Q: The target is a type II toxin-antitoxin system RelE/ParE family toxin from the Bacteroidota/Chlorobiota group: MLKVYLSPLAEKKLSLLLEFIEQQWAKKERDEFLQKVLNAFKRVATHPESCPKSDTFPNLFKCVVSKQTSFFYRFNSEELEIITVFDNRQDPHKIDSDIKKYFSQ

The starting binder is a nanobody: QVQLVESGGGLVQAGGSLRLSCTASGRTGLPVYMAWFRQAPGKEREFLATVNWLIGSTYYMDSVKGRFTISRDKGKNTVYLQMDSLKPEDTAVYYCTAKALGDDTFAYWGQGTQVTVSS

Computed backbone of the complex, before any changes:
Amino acid sequence: MLKVYLSPLAEKKLSLLLEFIEQQWAKKERDEFLQKVLNAFKRVATHPESCPKSDTFPNLFKCVVSKQTSFFYRFNSEELEIITVFDNRQDPHKIDSDIKKYFSQ
Amino acid sequence: QVQLVESGGGLVQAGGSLRLSCTASGRTGLPVYMAWFRQAPGKEREFLATVNWLIGSTYYMDSVKGRFTISRDKGKNTVYLQMDSLKPEDTAVYYCTAKALGDDTFAYWGQGTQVTVSS
């Protein structure tokens, strides 16, 4: 399987989601959420082309983790980079804006 | 290639304190856990403490619980071991290690740093 890296954007977004879930629910739900996300990262690292390409960002792929959570990633022959992690109910324009800003820097 | 580099070891009197640091260099994969082990002369390597890299939750062996504190700073790619109330029995080489996503075991190890506690 490819070696997985989190972008600074993905690390920030994942940290915020983990903190939100712990505050709204409990540590158990946070831990279960993290395990689902990590399992999805392993799945795409093993099968990098298993998720559809993004219509908006042609070099990115979008993986659905659950009804609530998705992430964008890219890869080469050795590595897979998680670009961002987000709540599916979030405004798509804000998700796209965050990605555009990340790549412009 | 990942390299883990420990620092902060040295000589300290019993009852004293030391803070160990371990910094990852190179392109590290996503670590899931970071941990500290130690090995005293003539003994097997002993697990001490671990921290979940993303959420920061910790686990300690009873022999060090209450005296040692593991923590991490994701921004600095660094894990720490704060060692308080040191005893001569804590004398050992201390190793930092990491378990990356998809690994079944701790696969990345530092070179170790010597801690010597005198009475």

Where do they meet?

A: At a largely hydrophobic patch formed by target strand and helix residues. With each chain numbered sequentially, the binder's CDR1 Arg27 lies against target Tyr5 and forms a salt bridge with Glu79. Binder Leu30 makes a backbone hydrogen bond with target Val4 and touches Leu6 and Phe41. CDR2's Leu54 and Ile55 cover target Leu34, while CDR3's Leu101 sits among target Met1, Val4, Leu38, Phe41 and Lys42. Framework Lys74 reaches target Glu11 and Ser15.

Nothing here is measured: a prediction model supplies the structures and judges each outcome. Each candidate is compared with its parent, the best design so far.

Q: What does V32A+G102I do?

A: It makes binding less likely, by the model. CDR3's Ile102 presses against target Met1, Val4 and Lys42, but CDR1's Ala32 gives up a light touch on target Leu38. The binder shifts and Leu30 loses its backbone hydrogen bond, which may outweigh the added packing.

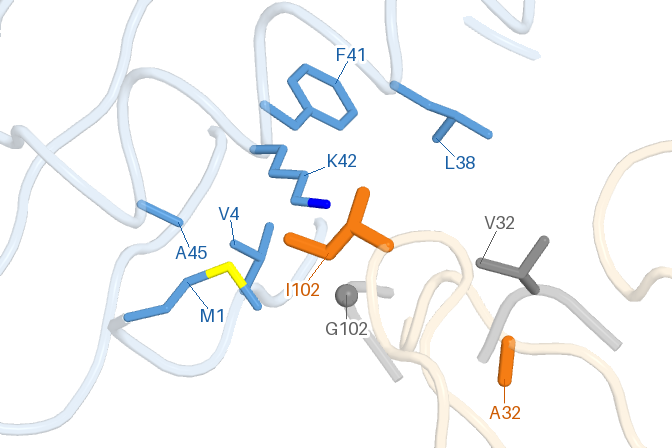
G102I and V32A near target Met1, Val4, Leu38 and Lys42, with old side chains gray, new ones orange and target residues blue. Each close-up shows one of several predicted models, with close polar atoms joined by dashes; the discussion ignores those that don't recur across predictions.

Q: And L30Y+L54F+I55Q?

A: Binding is predicted to be far less likely, with no reliable placement. Tyrosine may crowd Leu30's spot beside target Leu6 and Phe41, and glutamine brings a polar group toward target Leu34, but neither can be singled out.

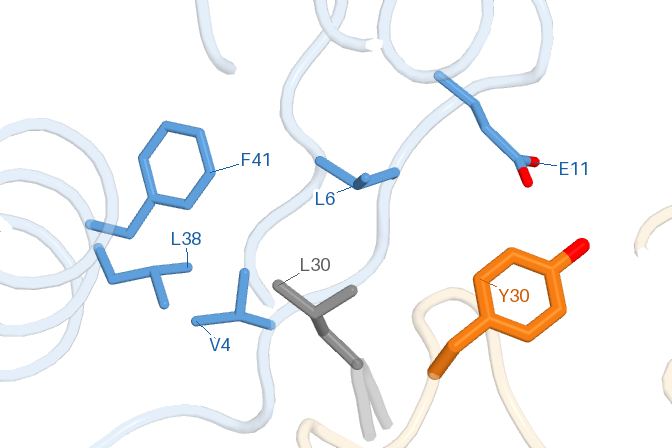
L30Y overlaid on the parent's pose, near target Val4, Leu6 and Phe41.

Q: What about T28S+A107T?

A: The model finds it about as likely to bind, so the parent stays. CDR1's Ser28 grazes target Tyr5 as threonine does, plus Lys3, and CDR3's position 107 still has no lasting contact. A new hydrogen bond from binder Tyr108 to target Lys3 brings no evident benefit.

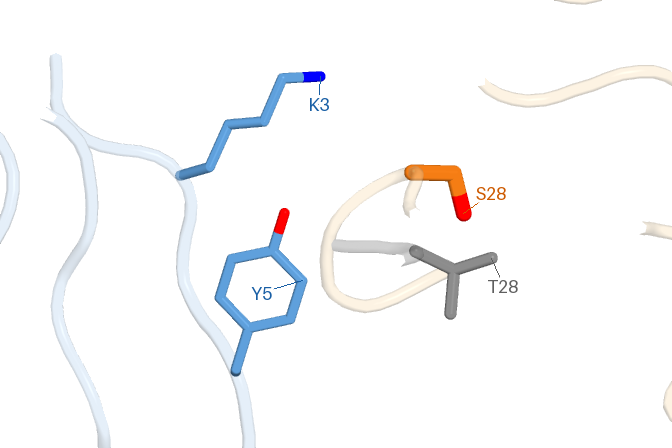
T28S beside target Lys3 and Tyr5.

Q: How does R27Y+G102S fare?

A: It is far less likely to bind, according to the model, which cannot place it confidently. Tyrosine lacks the charge that pairs Arg27 with target Glu79, a plausible cause, though the serine could contribute.

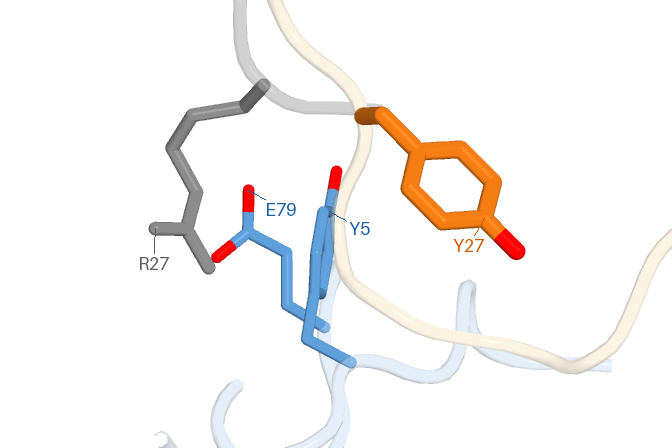
R27Y overlaid on the parent's pose, by target Tyr5 and Glu79.

Q: And R27W+V32Y?

A: Again the predicted chance of binding falls steeply, and the geometry is uncertain. Tryptophan cannot keep the salt bridge, and tyrosine may be too large where Val32 brushes target Leu38.

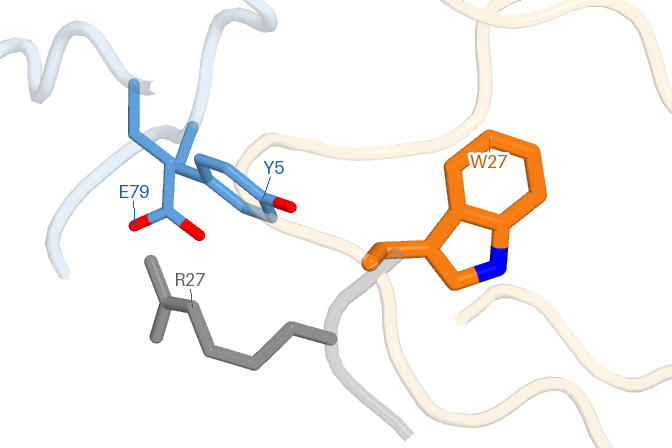
R27W overlaid on the parent's pose, by target Tyr5 and Glu79.

Q: What comes of R27S+N52Y+G102A?

A: The model rates binding far less likely and settles on no arrangement. Serine has neither arginine's reach nor its charge. Binder Asn52 and Gly102 only skim the target in the parent, but their replacements may matter too.

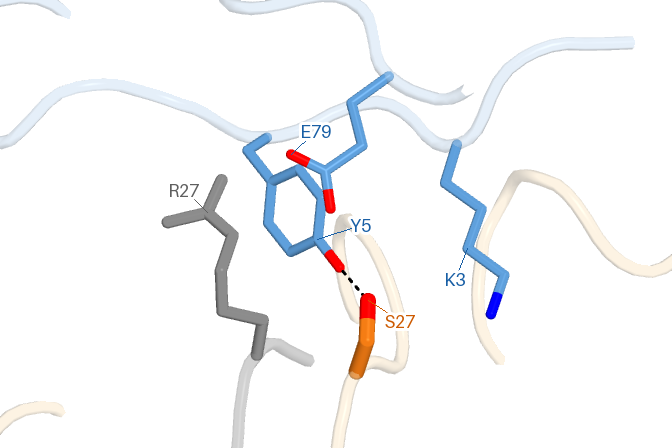
R27S with target Lys3, Tyr5 and Glu79.

Q: What about R27K+L101A?

A: This candidate is also far less likely to bind, with no trustworthy modelled complex. Lysine keeps the charge, though perhaps not arginine's fit, while alanine would leave a gap against target Val4, Leu38 and Phe41.

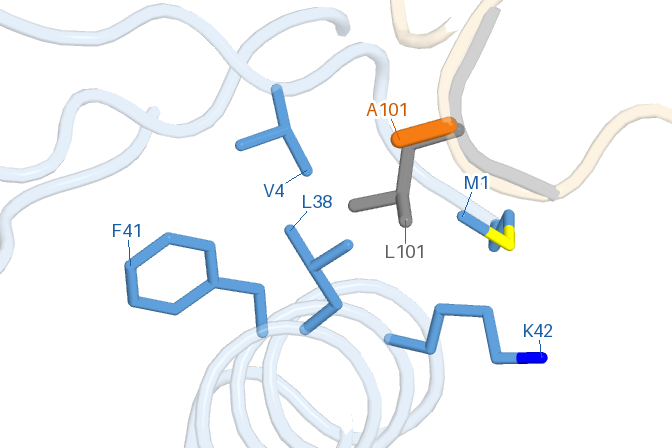
L101A overlaid on the parent's pose, among target Val4, Leu38, Phe41 and Lys42.

Q: And R27I+L54F+I55W?

A: Predicted binding becomes far less likely. Without a dependable structure, I can only suspect the missing charge near target Glu79, or crowding from adjacent aromatic rings around target Leu34.

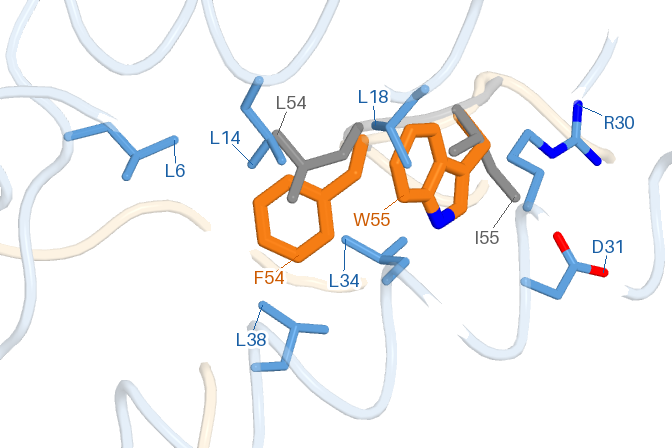
I55W and L54F overlaid on the parent's pose, near target Leu14, Arg30 and Leu34.

Q: What does G29Q+G102M+A107T do?

A: It is more likely to bind, by the model, and becomes the parent. Both glycines make only glancing contact, whereas CDR1's Gln29 rests on target Lys3 and Tyr5, and Met102 fits against target Met1, Val4, Lys42 and Ala45. Binder Thr107 has no steady partner. Flexible methionine may suit this space better than the branched isoleucine seen earlier, but the accompanying mutations differ.

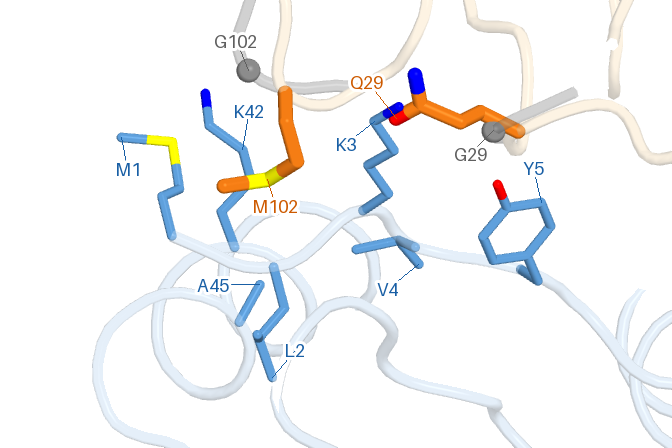
G102M and G29Q with target Met1, Lys3, Val4, Tyr5, Lys42 and Ala45.

Q: From that parent, how does R27S+Q29N+L101V fare?

A: Binding is far less likely in the prediction, and the placement is unreliable. All three side chains shorten, plausibly withdrawing from target Glu79, Tyr5 and Phe41.

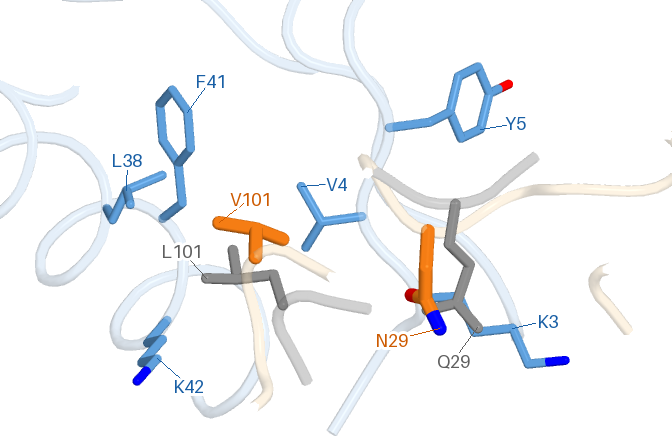
L101V and Q29N with target Lys3, Tyr5, Leu38 and Phe41.

Q: And Q29R+L30I?

A: The model considers it far less likely to bind. Arg29 keeps glutamine's contacts with target Lys3 and Tyr5. Ile30, however, touches target Tyr5 and Leu6 while losing Phe41 and the backbone bond to Val4. Binder Leu101 also leaves target Lys42, though Trp53 gains a hydrogen bond to target Glu11. Isoleucine branches close to the backbone, which may disturb pairing with the target strand.

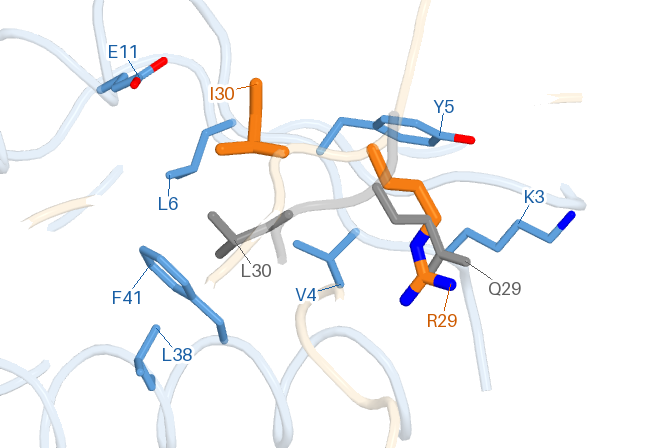
L30I and Q29R with target Lys3, Val4, Tyr5, Leu6 and Phe41.

Q: What about R27F+T28S+L54M?

A: Its computed likelihood of binding drops sharply, with no convincing complex. Methionine keeps a hydrophobic group for target Leu14 and Leu34, and T28S looks harmless in the earlier pairing, so suspicion falls on losing Arg27.

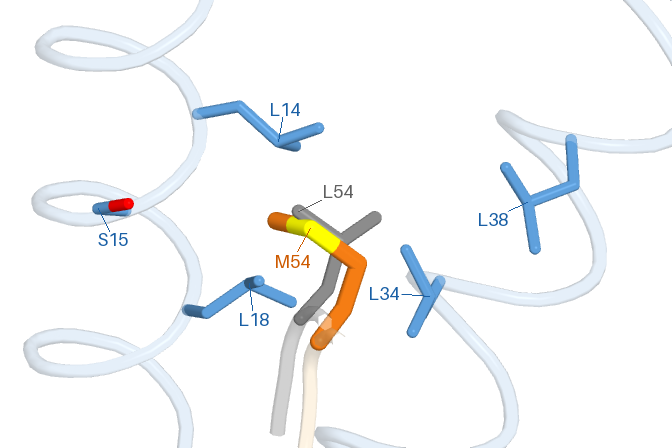
L54M near target Leu14, Leu18 and Leu34.

Q: And R27F+T28N+L101I?

A: It too is far less likely to bind, by the model, and its position is unresolved. Phenylalanine cannot form a salt bridge with target Glu79, and isoleucine may fit Leu101's niche poorly despite being the same size.

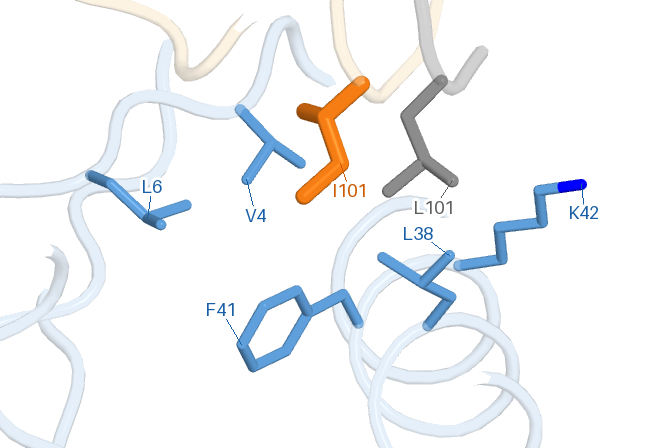
L101I among target Val4, Leu38, Phe41 and Lys42.

Q: What comes of L54F+A100P?

A: The model makes binding more likely, and both mutations carry forward. Phe54 keeps leucine's contacts with target Leu14 and Leu34 and adds Leu38, so its broad ring seems to suit this greasy surface. The earlier candidates containing L54F may therefore suffer from their other mutations. Pro100, like alanine, makes no lasting contact, though it might stiffen CDR3.

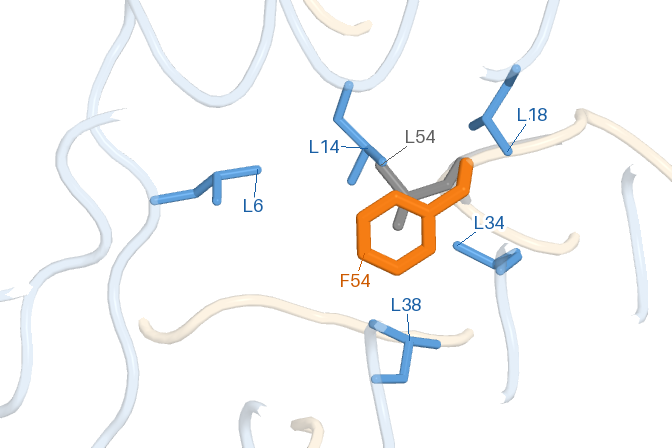
L54F among target Leu6, Leu14, Leu18, Leu34 and Leu38.

Q: How does T28S+P31I fare?

A: It is predicted more likely to bind and becomes the parent. Local contacts don't explain why: in CDR1, position 28 still grazes target Tyr5 and position 31 still lacks a steady partner. Elsewhere, binder Leu30 gains target Leu38, and Phe54 trades that residue for target Leu6 and Leu18, suggesting that the loops resettle.

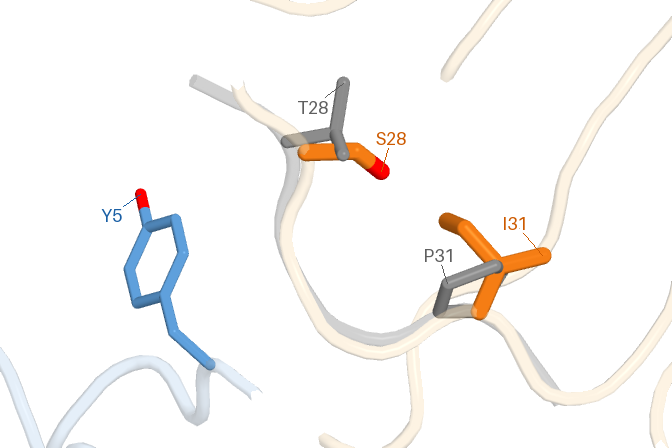
T28S and P31I with target Tyr5.

Q: And N52L+L101D?

A: Binding becomes less likely, by the model, so the parent stays. CDR2's Leu52 meets target Arg30, where asparagine only brushes Leu34. Asp101 loses target Val4 and Phe41 and merely skims Leu38 and Lys42. The binder shifts, with Phe54 leaving target Leu34 for Glu11 and Ser15. A carboxylate is probably costly to bury in Leu101's niche, even beside a lysine.

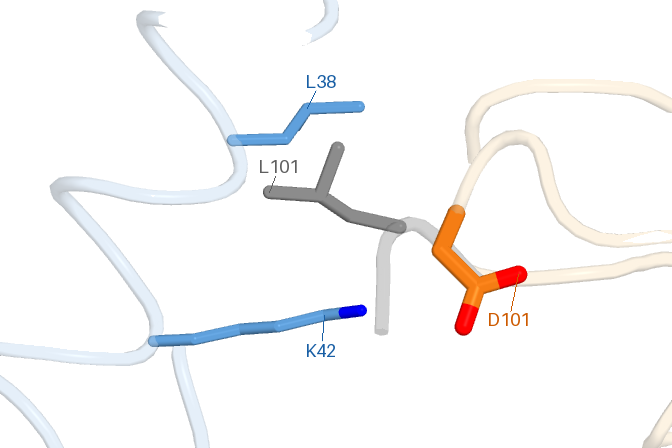
L101D near target Leu38 and Lys42, with the parent overlaid on the candidate's pose.

Q: Which design is best overall?

A: The one carrying T28S+G29Q+P31I+L54F+A100P+G102M+A107T. The model is confident in its interface and finds it far more likely to bind than the start: QVQLVESGGGLVQAGGSLRLSCTASGRSQLIVYMAWFRQAPGKEREFLATVNWFIGSTYYMDSVKGRFTISRDKGKNTVYLQMDSLKPEDTAVYYCTAKPLMDDTFTYWGQGTQVTVSS

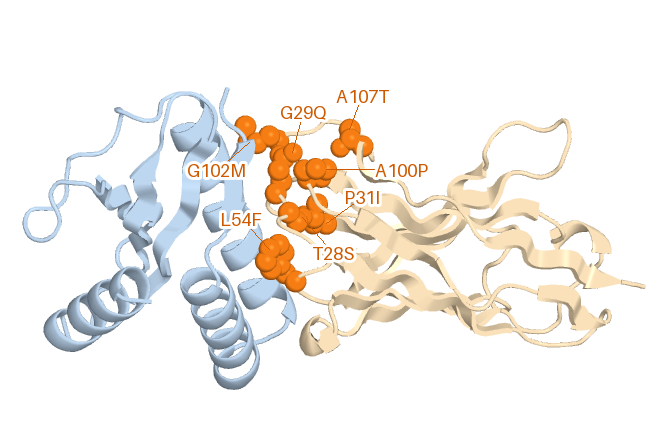
The final complex, with the target pale blue, the binder pale orange and side chains that differ from the start as orange spheres.

Q: What does this target want from a binder?

A: The predictions favor hydrophobic packing with a polar edge. Binder Leu30 pairs its backbone with target Val4 and, with Leu101, covers target Leu38 and Phe41. Around them, the best design has aromatic Phe54 on the target's leucine cluster, flexible Met102 near target Met1 and Ala45, and Gln29 along target Lys3 and Tyr5. Arg27 supplies a long, positive partner for target Glu79, and every candidate replacing it is predicted far less likely to bind.

The predictions also disfavor candidates that swap Leu30 for isoleucine or tyrosine, or that shrink, reshape or charge Leu101. Since the mutations always come in groups, each single-position preference remains an inference.